The target is a thioredoxin domain-containing protein from Pseudoalteromonas.

Target sequence: MTSSAAKAERLSSPPLAASQQQLSKLLNQYKGQVVLLDFWASWCSPCRRSFPWFIAMQSKYQQQGLKVIAVNIDVERSDADAFLTEFAVNFNIIYDPDAVIGKQYQLKGMPSSFLIDKEGIVRFQHTGFVADKLDLYESHIKELIAK

Starting minibinder sequence: DVVDYLEELFENAKSNSEVLDSTIEAYAKYVESDNEDEKEEIAELIEEKLEEAIEEVGNKNSKYRNILKFMLYLLEENLYEEVVESLKDALKDE

A model of the two together, with the target as the first chain:
């Protein structure tokens, strides 16, 4: 694939990777609900601190219309699987070993989270995991659920 | 001078952790610089050292290799400041 910044006519766009198709399918299924989209990796220490919070948010708000989706960027599935054994995960995991979803969302660091409203529009974005901001993040969830 | 300092830092990095720390320092120097030629030299050095580290580690440490590849992604996307902040946290073993 060649990149073009000019207004030159292009013949085609590349097809979506399987991981992108999987995410698109879930986002379509979750229209009408708020989606918390999280990007994580097994080497990411703050991701370990954030997973209990995501699990709690899914449990607390699932009946009010929240869905958590966590996208993994590890190259080796076994590294991701080892991380996941540490938790009783209650949300969907998408594996993005080629970082095509990561590039699509223009990740600026790890972890990265995107809060998507009921119409499928990204309304909030957070980079890193900051314990002092958890009440703020939860207030954003409640705001979007109430709309 | 800054580039010479960074080259010596990478030469003295003997462990995976020291390579990661040296890379983070190089990103910090890039962010601090007001000289576009210097910034370009620093970015080229970071790319070179990341590619060397990725090749050297091979399959011996998949988490370390994945960290290096993520750093290379951030360089390619011009996200230097995020590396300094994000990866300092990721490298803490607590």
């Amino acid at each position: 694939m060649t990149s073009s910044a000019a207004k030159a006519e292009r013949l085609s766009s590349p097809p979506l990777a399987a991981s992108q198709q999987q995410l698109s399918k879930l986002l379509n299924q979750y229209k009408g609900q708020v989606v918390l989209l999280d990007f994580w990796a097994s080497w990411c220490s703050p991701c370990r601190r954030s997973f209990p919070w995501f699990i709690a948010m899914q449990s607390k708000y699932q009946q009010q219309g929240l869905k958590v989706i966590a996208v993994n960027i590890d190259v080796e599935r076994s590294d991701a699987d080892a991380f996941l054994t540490e938790f009783a995960v209650n949300f969907n995991i998408i594996y993005d070993p080629d970082a095509v979803i990561g590039k699509q969302y223009q990740l600026k660091g790890m972890p990265s989270s995107f809060l998507i409203d009921k119409e499928g529009i990204v309304r909030f974005q957070h980079t890193g995991f900051v314990a002092d901001k958890l009440d703020l993040y939860e207030s954003h969830i409640k705001e979007l659920i109430a709309k | 001078d800054v580039v010479d300092y960074l080259e010596e830092l990478f030469e003295n990095a003997k462990s995976n952790s020291e390579v990661l720390d040296s890379t983070i320092e190089a990103y910090a120097k890039y962010v601090e610089s007001d000289n576009e030629d210097e910034k370009e030299e620093i970015a080229e050095l970071i790319e070179e050292k990341l590619e060397e580290a990725i090749e050297e580690v091979g399959n011996k440490n998949s988490k370390y290799r994945n960290i290096l590849k993520f750093m290379l992604y951030l360089l390619e996307e011009n996200l230097y400041e995020e590396v300094v902040e994000s990866l300092k946290d990721a490298l803490k073993d607590e």

Every structure and outcome here is a computed prediction rather than a measurement.

Problem: True or false: the swap Y73H, in the binder's helix 4, is predicted to cost it some binding.

Solution: True, and the predicted loss is large. Binder Y73 lies against target K103 and L107 and hydrogen-bonds to the L107 backbone, whereas the mutant cannot be placed reliably on the target. Histidine may be too short and polar to fill this spot. The starting design remains the parent sequence, the best so far, on which each new mutant is built and against which it is judged.

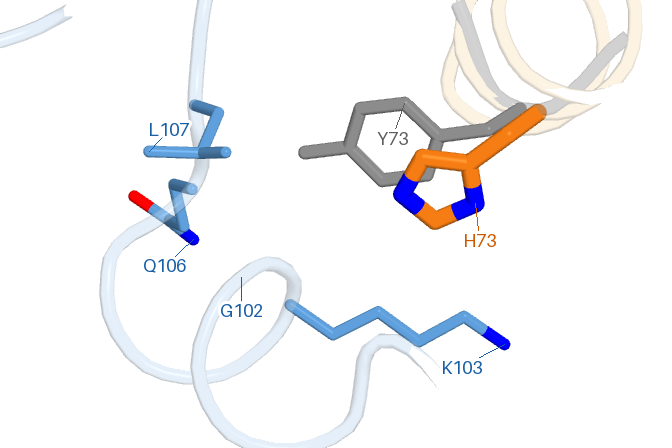
Y73H overlaid on the parent's pose near target K103 and L107, with the old side chain gray, the new one orange and target residues blue. Each close-up shows one of several predicted models, with close polar atoms joined by dashes; a bond that most other predictions lack is treated as absent in the text.

Problem: Does F70T, in helix 4, favour predicted binding or disfavour it?

Solution: Disfavours it strongly. Binder F70 nestles among target W43, I73, G109 and M110, and with threonine no convincing complex is modelled. A small polar side chain probably leaves this largely nonpolar patch uncovered.

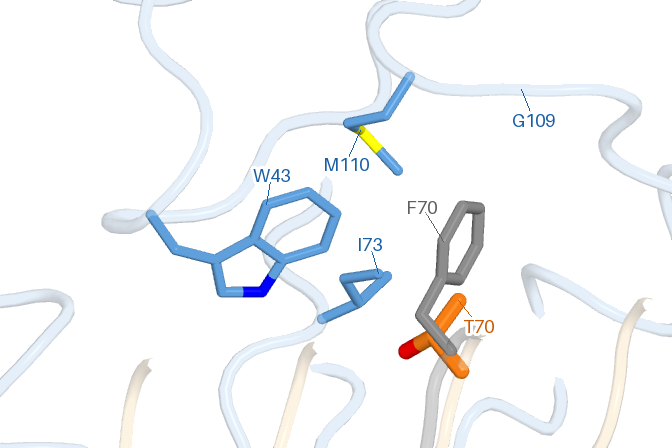
F70T overlaid on the parent's pose, among target W43, I73, G109 and M110.

Problem: Describe the predicted binding consequence of S62E, in helix 4.

Solution: Decline, and a steep one. Binder S62 touches target E76 and hydrogen-bonds to target D79, but the mutant's placement is uncertain. Both acidic neighbours would likely repel a glutamate.

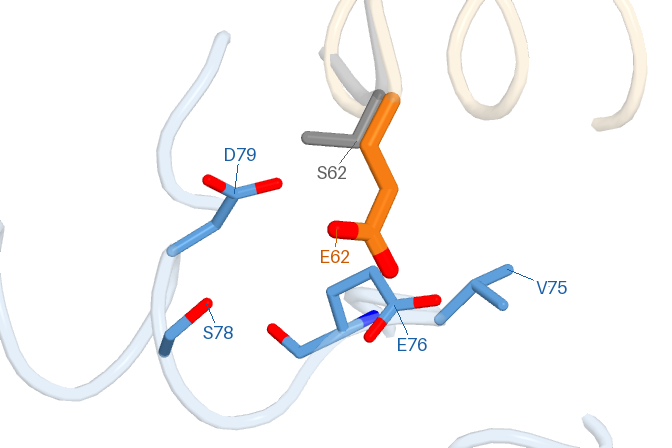
S62E overlaid on the parent's pose, near target E76 and D79.

Problem: True or false: Y73F would cost the binder some of its predicted binding.

Solution: True, much of the predicted binding is lost, and no dependable arrangement of the two proteins emerges. Phenylalanine keeps the ring but lacks the hydroxyl, which suggests that this parent sequence relies on the hydrogen bond to the backbone of target L107.

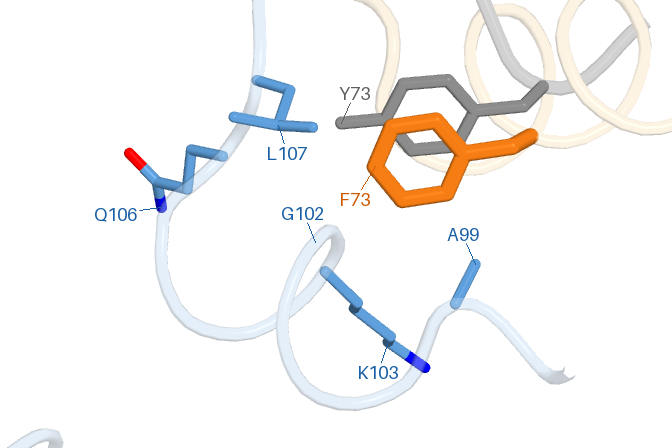
Y73F beside target A99, G102, K103, Q106 and L107.

Problem: Does L79D, in the loop between helices 4 and 5, help or hinder modelled binding?

Solution: Neither, it seems. Binder L79 rests against target K108, while the aspartate finds no lasting partner despite its complementary charge. The leucine contact appears dispensable, and the parent sequence stays as it is.

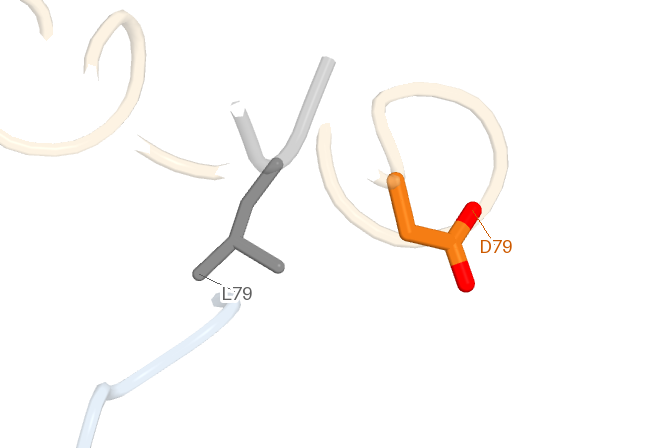
L79D with the old binder overlaid on the new pose and no target residue close enough to draw.

Problem: What does F70I mean for predicted binding?

Solution: Decline, a severe one. With isoleucine replacing the ring that sits among target W43, I73, G109 and M110, the binder has no trustworthy position on the target. Since threonine also fares badly, nonpolar character alone seems insufficient, and the patch probably needs the size and flat face of phenylalanine.

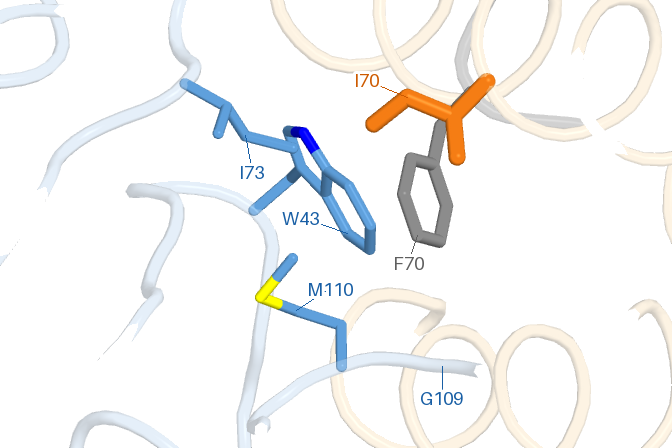
F70I overlaid on the parent's pose, among target W43, I73, G109 and M110.

Problem: True or false: N66S, in helix 4, is expected to weaken binding.

Solution: False; predicted binding improves by a wide margin. Binder N66 hydrogen-bonds to target W43 and presses against W43, D74 and V75. Serine keeps the hydrogen bond and the V75 contact with less bulk. Elsewhere, binder Y73 gains a hydrogen bond to the backbone of target G102, and binder L79 leaves target K108. The smaller residue may let the helix seat more comfortably. This mutant becomes the parent sequence.

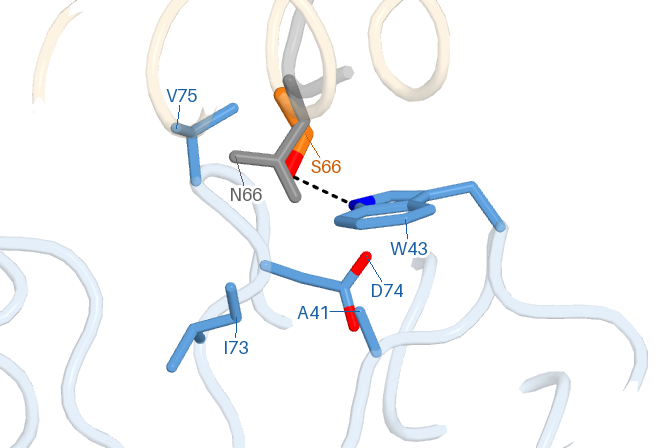
N66S beside target W43, D74 and V75.

Problem: Does A90D, in helix 5, favour computed binding or disfavour it?

Solution: Disfavours it. Binder A90 touches target M110 and shares a backbone-to-backbone hydrogen bond with target S45. Aspartate keeps both and also reaches target P46. Other contacts form elsewhere, but binder Y73 loses its bond to target G102. The likely cost is placing a larger, charged group against nonpolar proline and methionine.

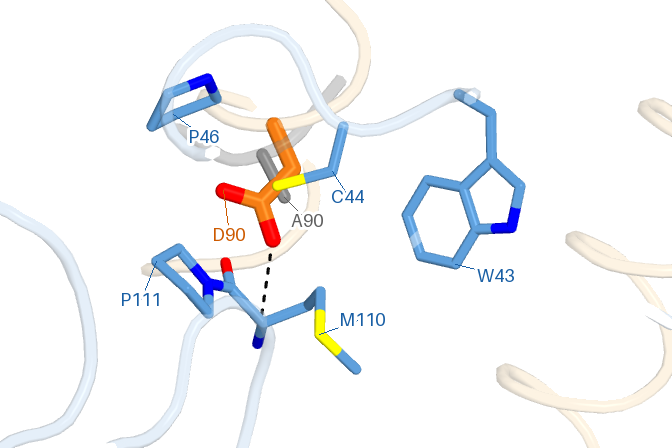
A90D beside target W43, P46 and M110.

Problem: Describe the modelled binding consequence of S62H.

Solution: Decline. Histidine still touches target E76 but drops serine's hydrogen bond to target D79, and the bond from binder Y73 to target G102 also disappears. New contacts with target K108 and W43 evidently do not compensate. Together with S62E, this suggests that the site suits a small hydrogen-bond donor.

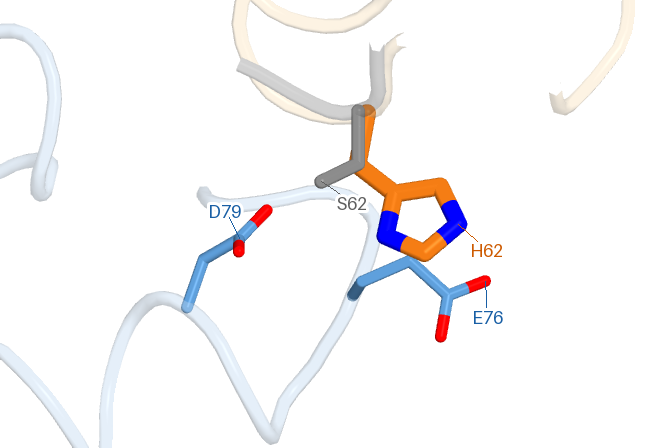
S62H beside target E76 and D79.

Problem: True or false: A90L would lower predicted binding.

Solution: True, predicted binding falls. Leucine spreads across target W43, C44, P46 and M110, but the backbone hydrogen bond that alanine makes with target S45 is gone. So are the bonds from binder Y73 and S86 to the backbones of target G102 and M110. As with aspartate, the extra bulk may nudge the binder out of its best position.

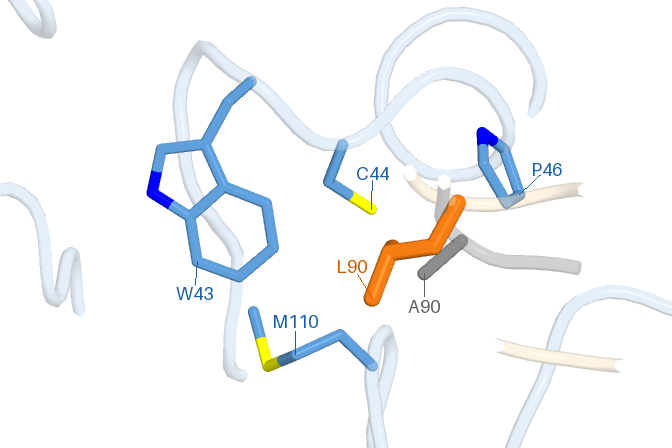
A90L beside target W43, C44, P46 and M110.

Problem: Does E82D, in helix 5, favour predicted binding or disfavour it?

Solution: Neither, apparently. Binder E82 forms a salt bridge with target K108, and the shorter aspartate holds no consistent contact. The bridge may be worth little, as is common for charge pairs exposed to water. The parent sequence keeps E82.

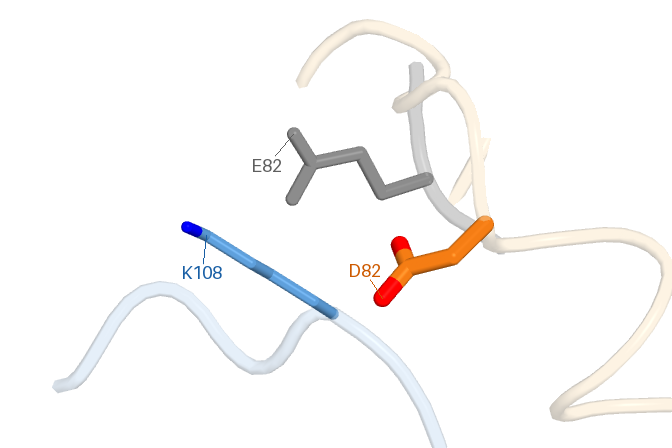
E82D near target K108.

Problem: What does Y73F do to predicted binding now that the parent sequence carries N66S?

Solution: Improvement. Tyrosine's hydrogen bonds to the backbones of target G102 and L107 are lost, but phenylalanine stays against K103 and L107 and also settles onto A99 and G102. The same swap is very damaging in the starting design, and the two parents differ only at position 66. Perhaps serine there seats the helix well enough that close packing of the ring outweighs the hydroxyl. Y73F joins N66S in the parent sequence.

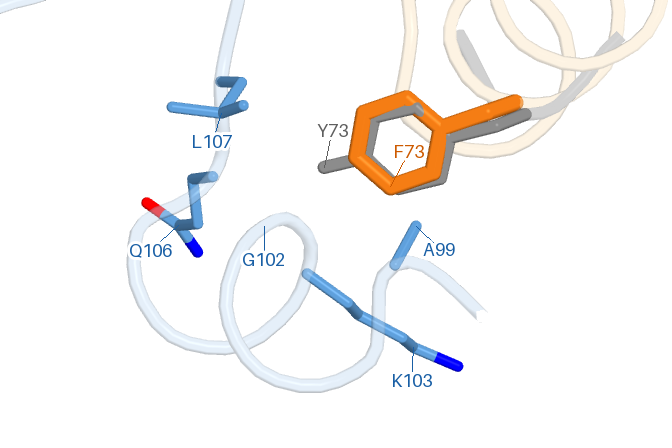
Y73F beside target A99, G102, K103, Q106 and L107.

Problem: True or false: L91A, in helix 5, is predicted to cost the binder some binding.

Solution: True, modelled binding weakens. Binder L91 leans on target W43, which alanine does not reliably reach. The effect spreads: binder S66 and S86 lose hydrogen bonds to the backbones of target V75 and M110, and contacts around target K108 rearrange. Leucine probably helps hold helix 5 in place over the tryptophan.

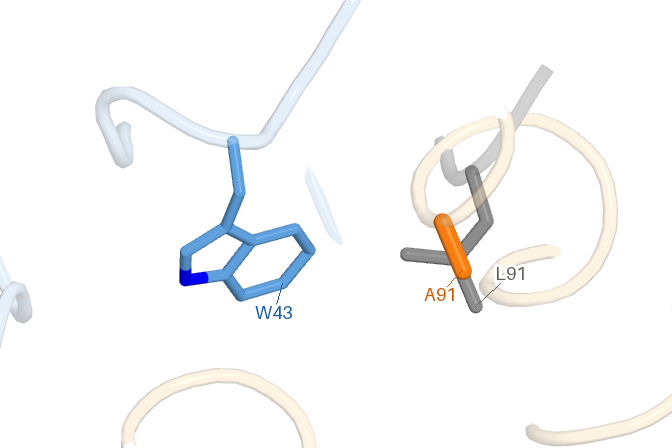
L91A near target W43.

Problem: Does S66A help or hinder computed binding?

Solution: Hinders it greatly. Binder S66 hydrogen-bonds to target W43 and to the backbone of target V75, and without its hydroxyl the complex cannot be modelled with any certainty. Comparing asparagine, serine and alanine suggests that this position needs both a small size and the ability to hydrogen-bond.

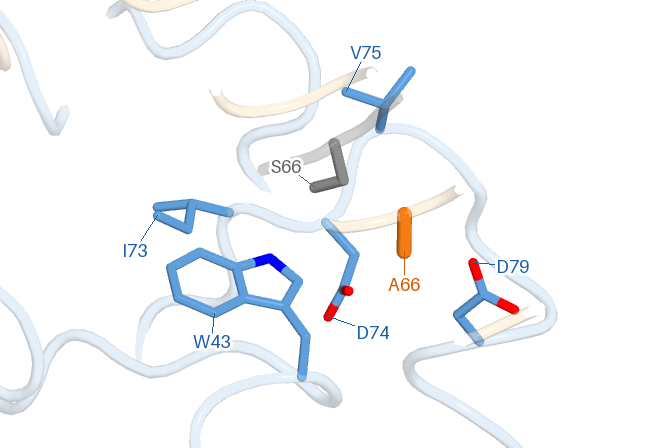
S66A beside target W43, D74 and V75.

Problem: Describe the predicted binding consequence of V83S, in helix 5.

Solution: Improvement. Binder V83 simply touches target K108, whereas serine hydrogen-bonds to that residue's backbone. In addition, binder E77 gains a salt bridge with target K103, binder E82 a hydrogen bond to target T127, and binder S86 a contact with target G109. A small polar side chain seems to match this stretch of target backbone and may draw its neighbours closer. V83S is carried into the parent sequence.

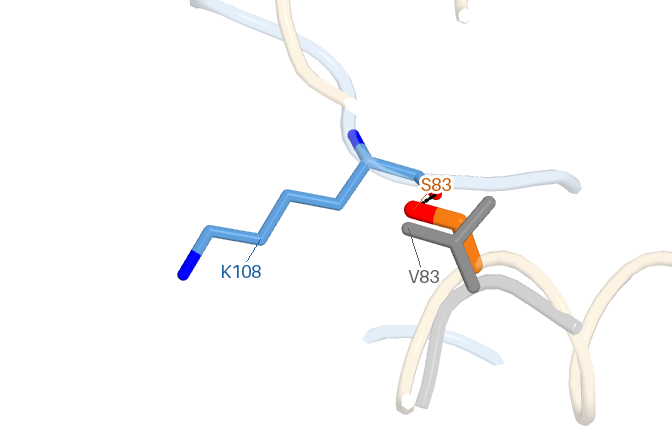
V83S beside target K108.

Problem: True or false: E94R, at the binder's C-terminus, would reduce predicted binding.

Solution: False; predicted binding stays about the same. Binder E94 only grazes target R49, and arginine makes no persistent contact. Nearby, binder D93 comes to touch target S45, while binder K92 loses its backbone hydrogen bond to that residue. The chain end is probably too peripheral for its charge to matter, and the swap is not kept.

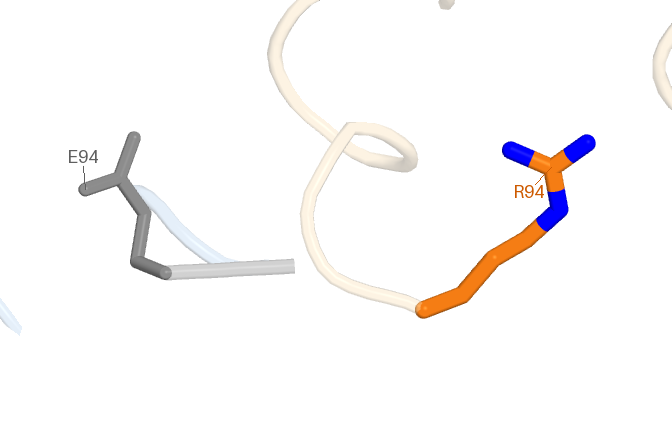
E94R with the old binder overlaid on the new pose and no target residue close enough to draw.

Problem: Which design comes out best overall?

Solution: The mutant N66S/Y73F/V83S, which is predicted to bind far better than the start and has a confidently modelled interface.

Final sequence: DVVDYLEELFENAKSNSEVLDSTIEAYAKYVESDNEDEKEEIAELIEEKLEEAIEEVGNKNSKYRSILKFMLFLLEENLYEESVESLKDALKDE

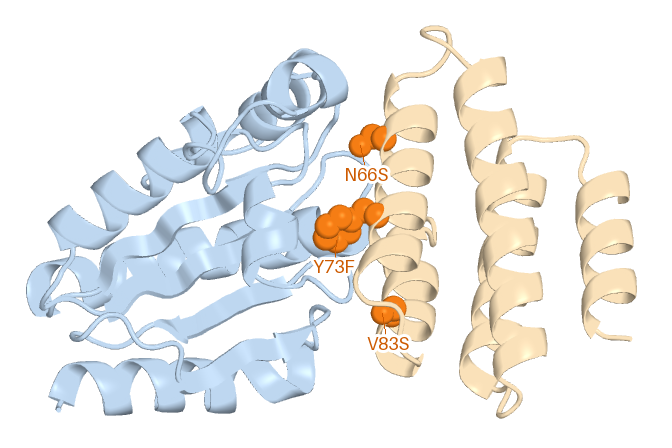
The whole final complex, with the target pale blue, the binder pale orange and the N66S/Y73F/V83S side chains as orange spheres.

Problem: What does this target want from a binder?

Solution: The predictions favour a binder whose helices 4 and 5 surround target W43 and follow the target loop from Q106 to M110. On helix 4, they favour a phenylalanine at position 70, set among target W43, I73, G109 and M110, and small hydroxyl side chains at 62 and 66, bonding to target D79 and W43 respectively. Position 73 suits a six-membered aromatic ring against target K103 and L107: tyrosine when the binder has N66, phenylalanine once it has S66. On helix 5, they favour serine at 83 for the backbone of target K108, a compact alanine at 90 where the two backbones meet, and leucine at 91 against target W43.

The predictions argue against an acidic or bulky residue at binder position 62, losing the hydrogen-bonding group at 66, shrinking 70 or 91, and enlarging 90. Histidine at 73 also fares badly in the starting design. The swaps tried at 79, 82 and 94 make little predicted difference, so these look like the more tolerant positions.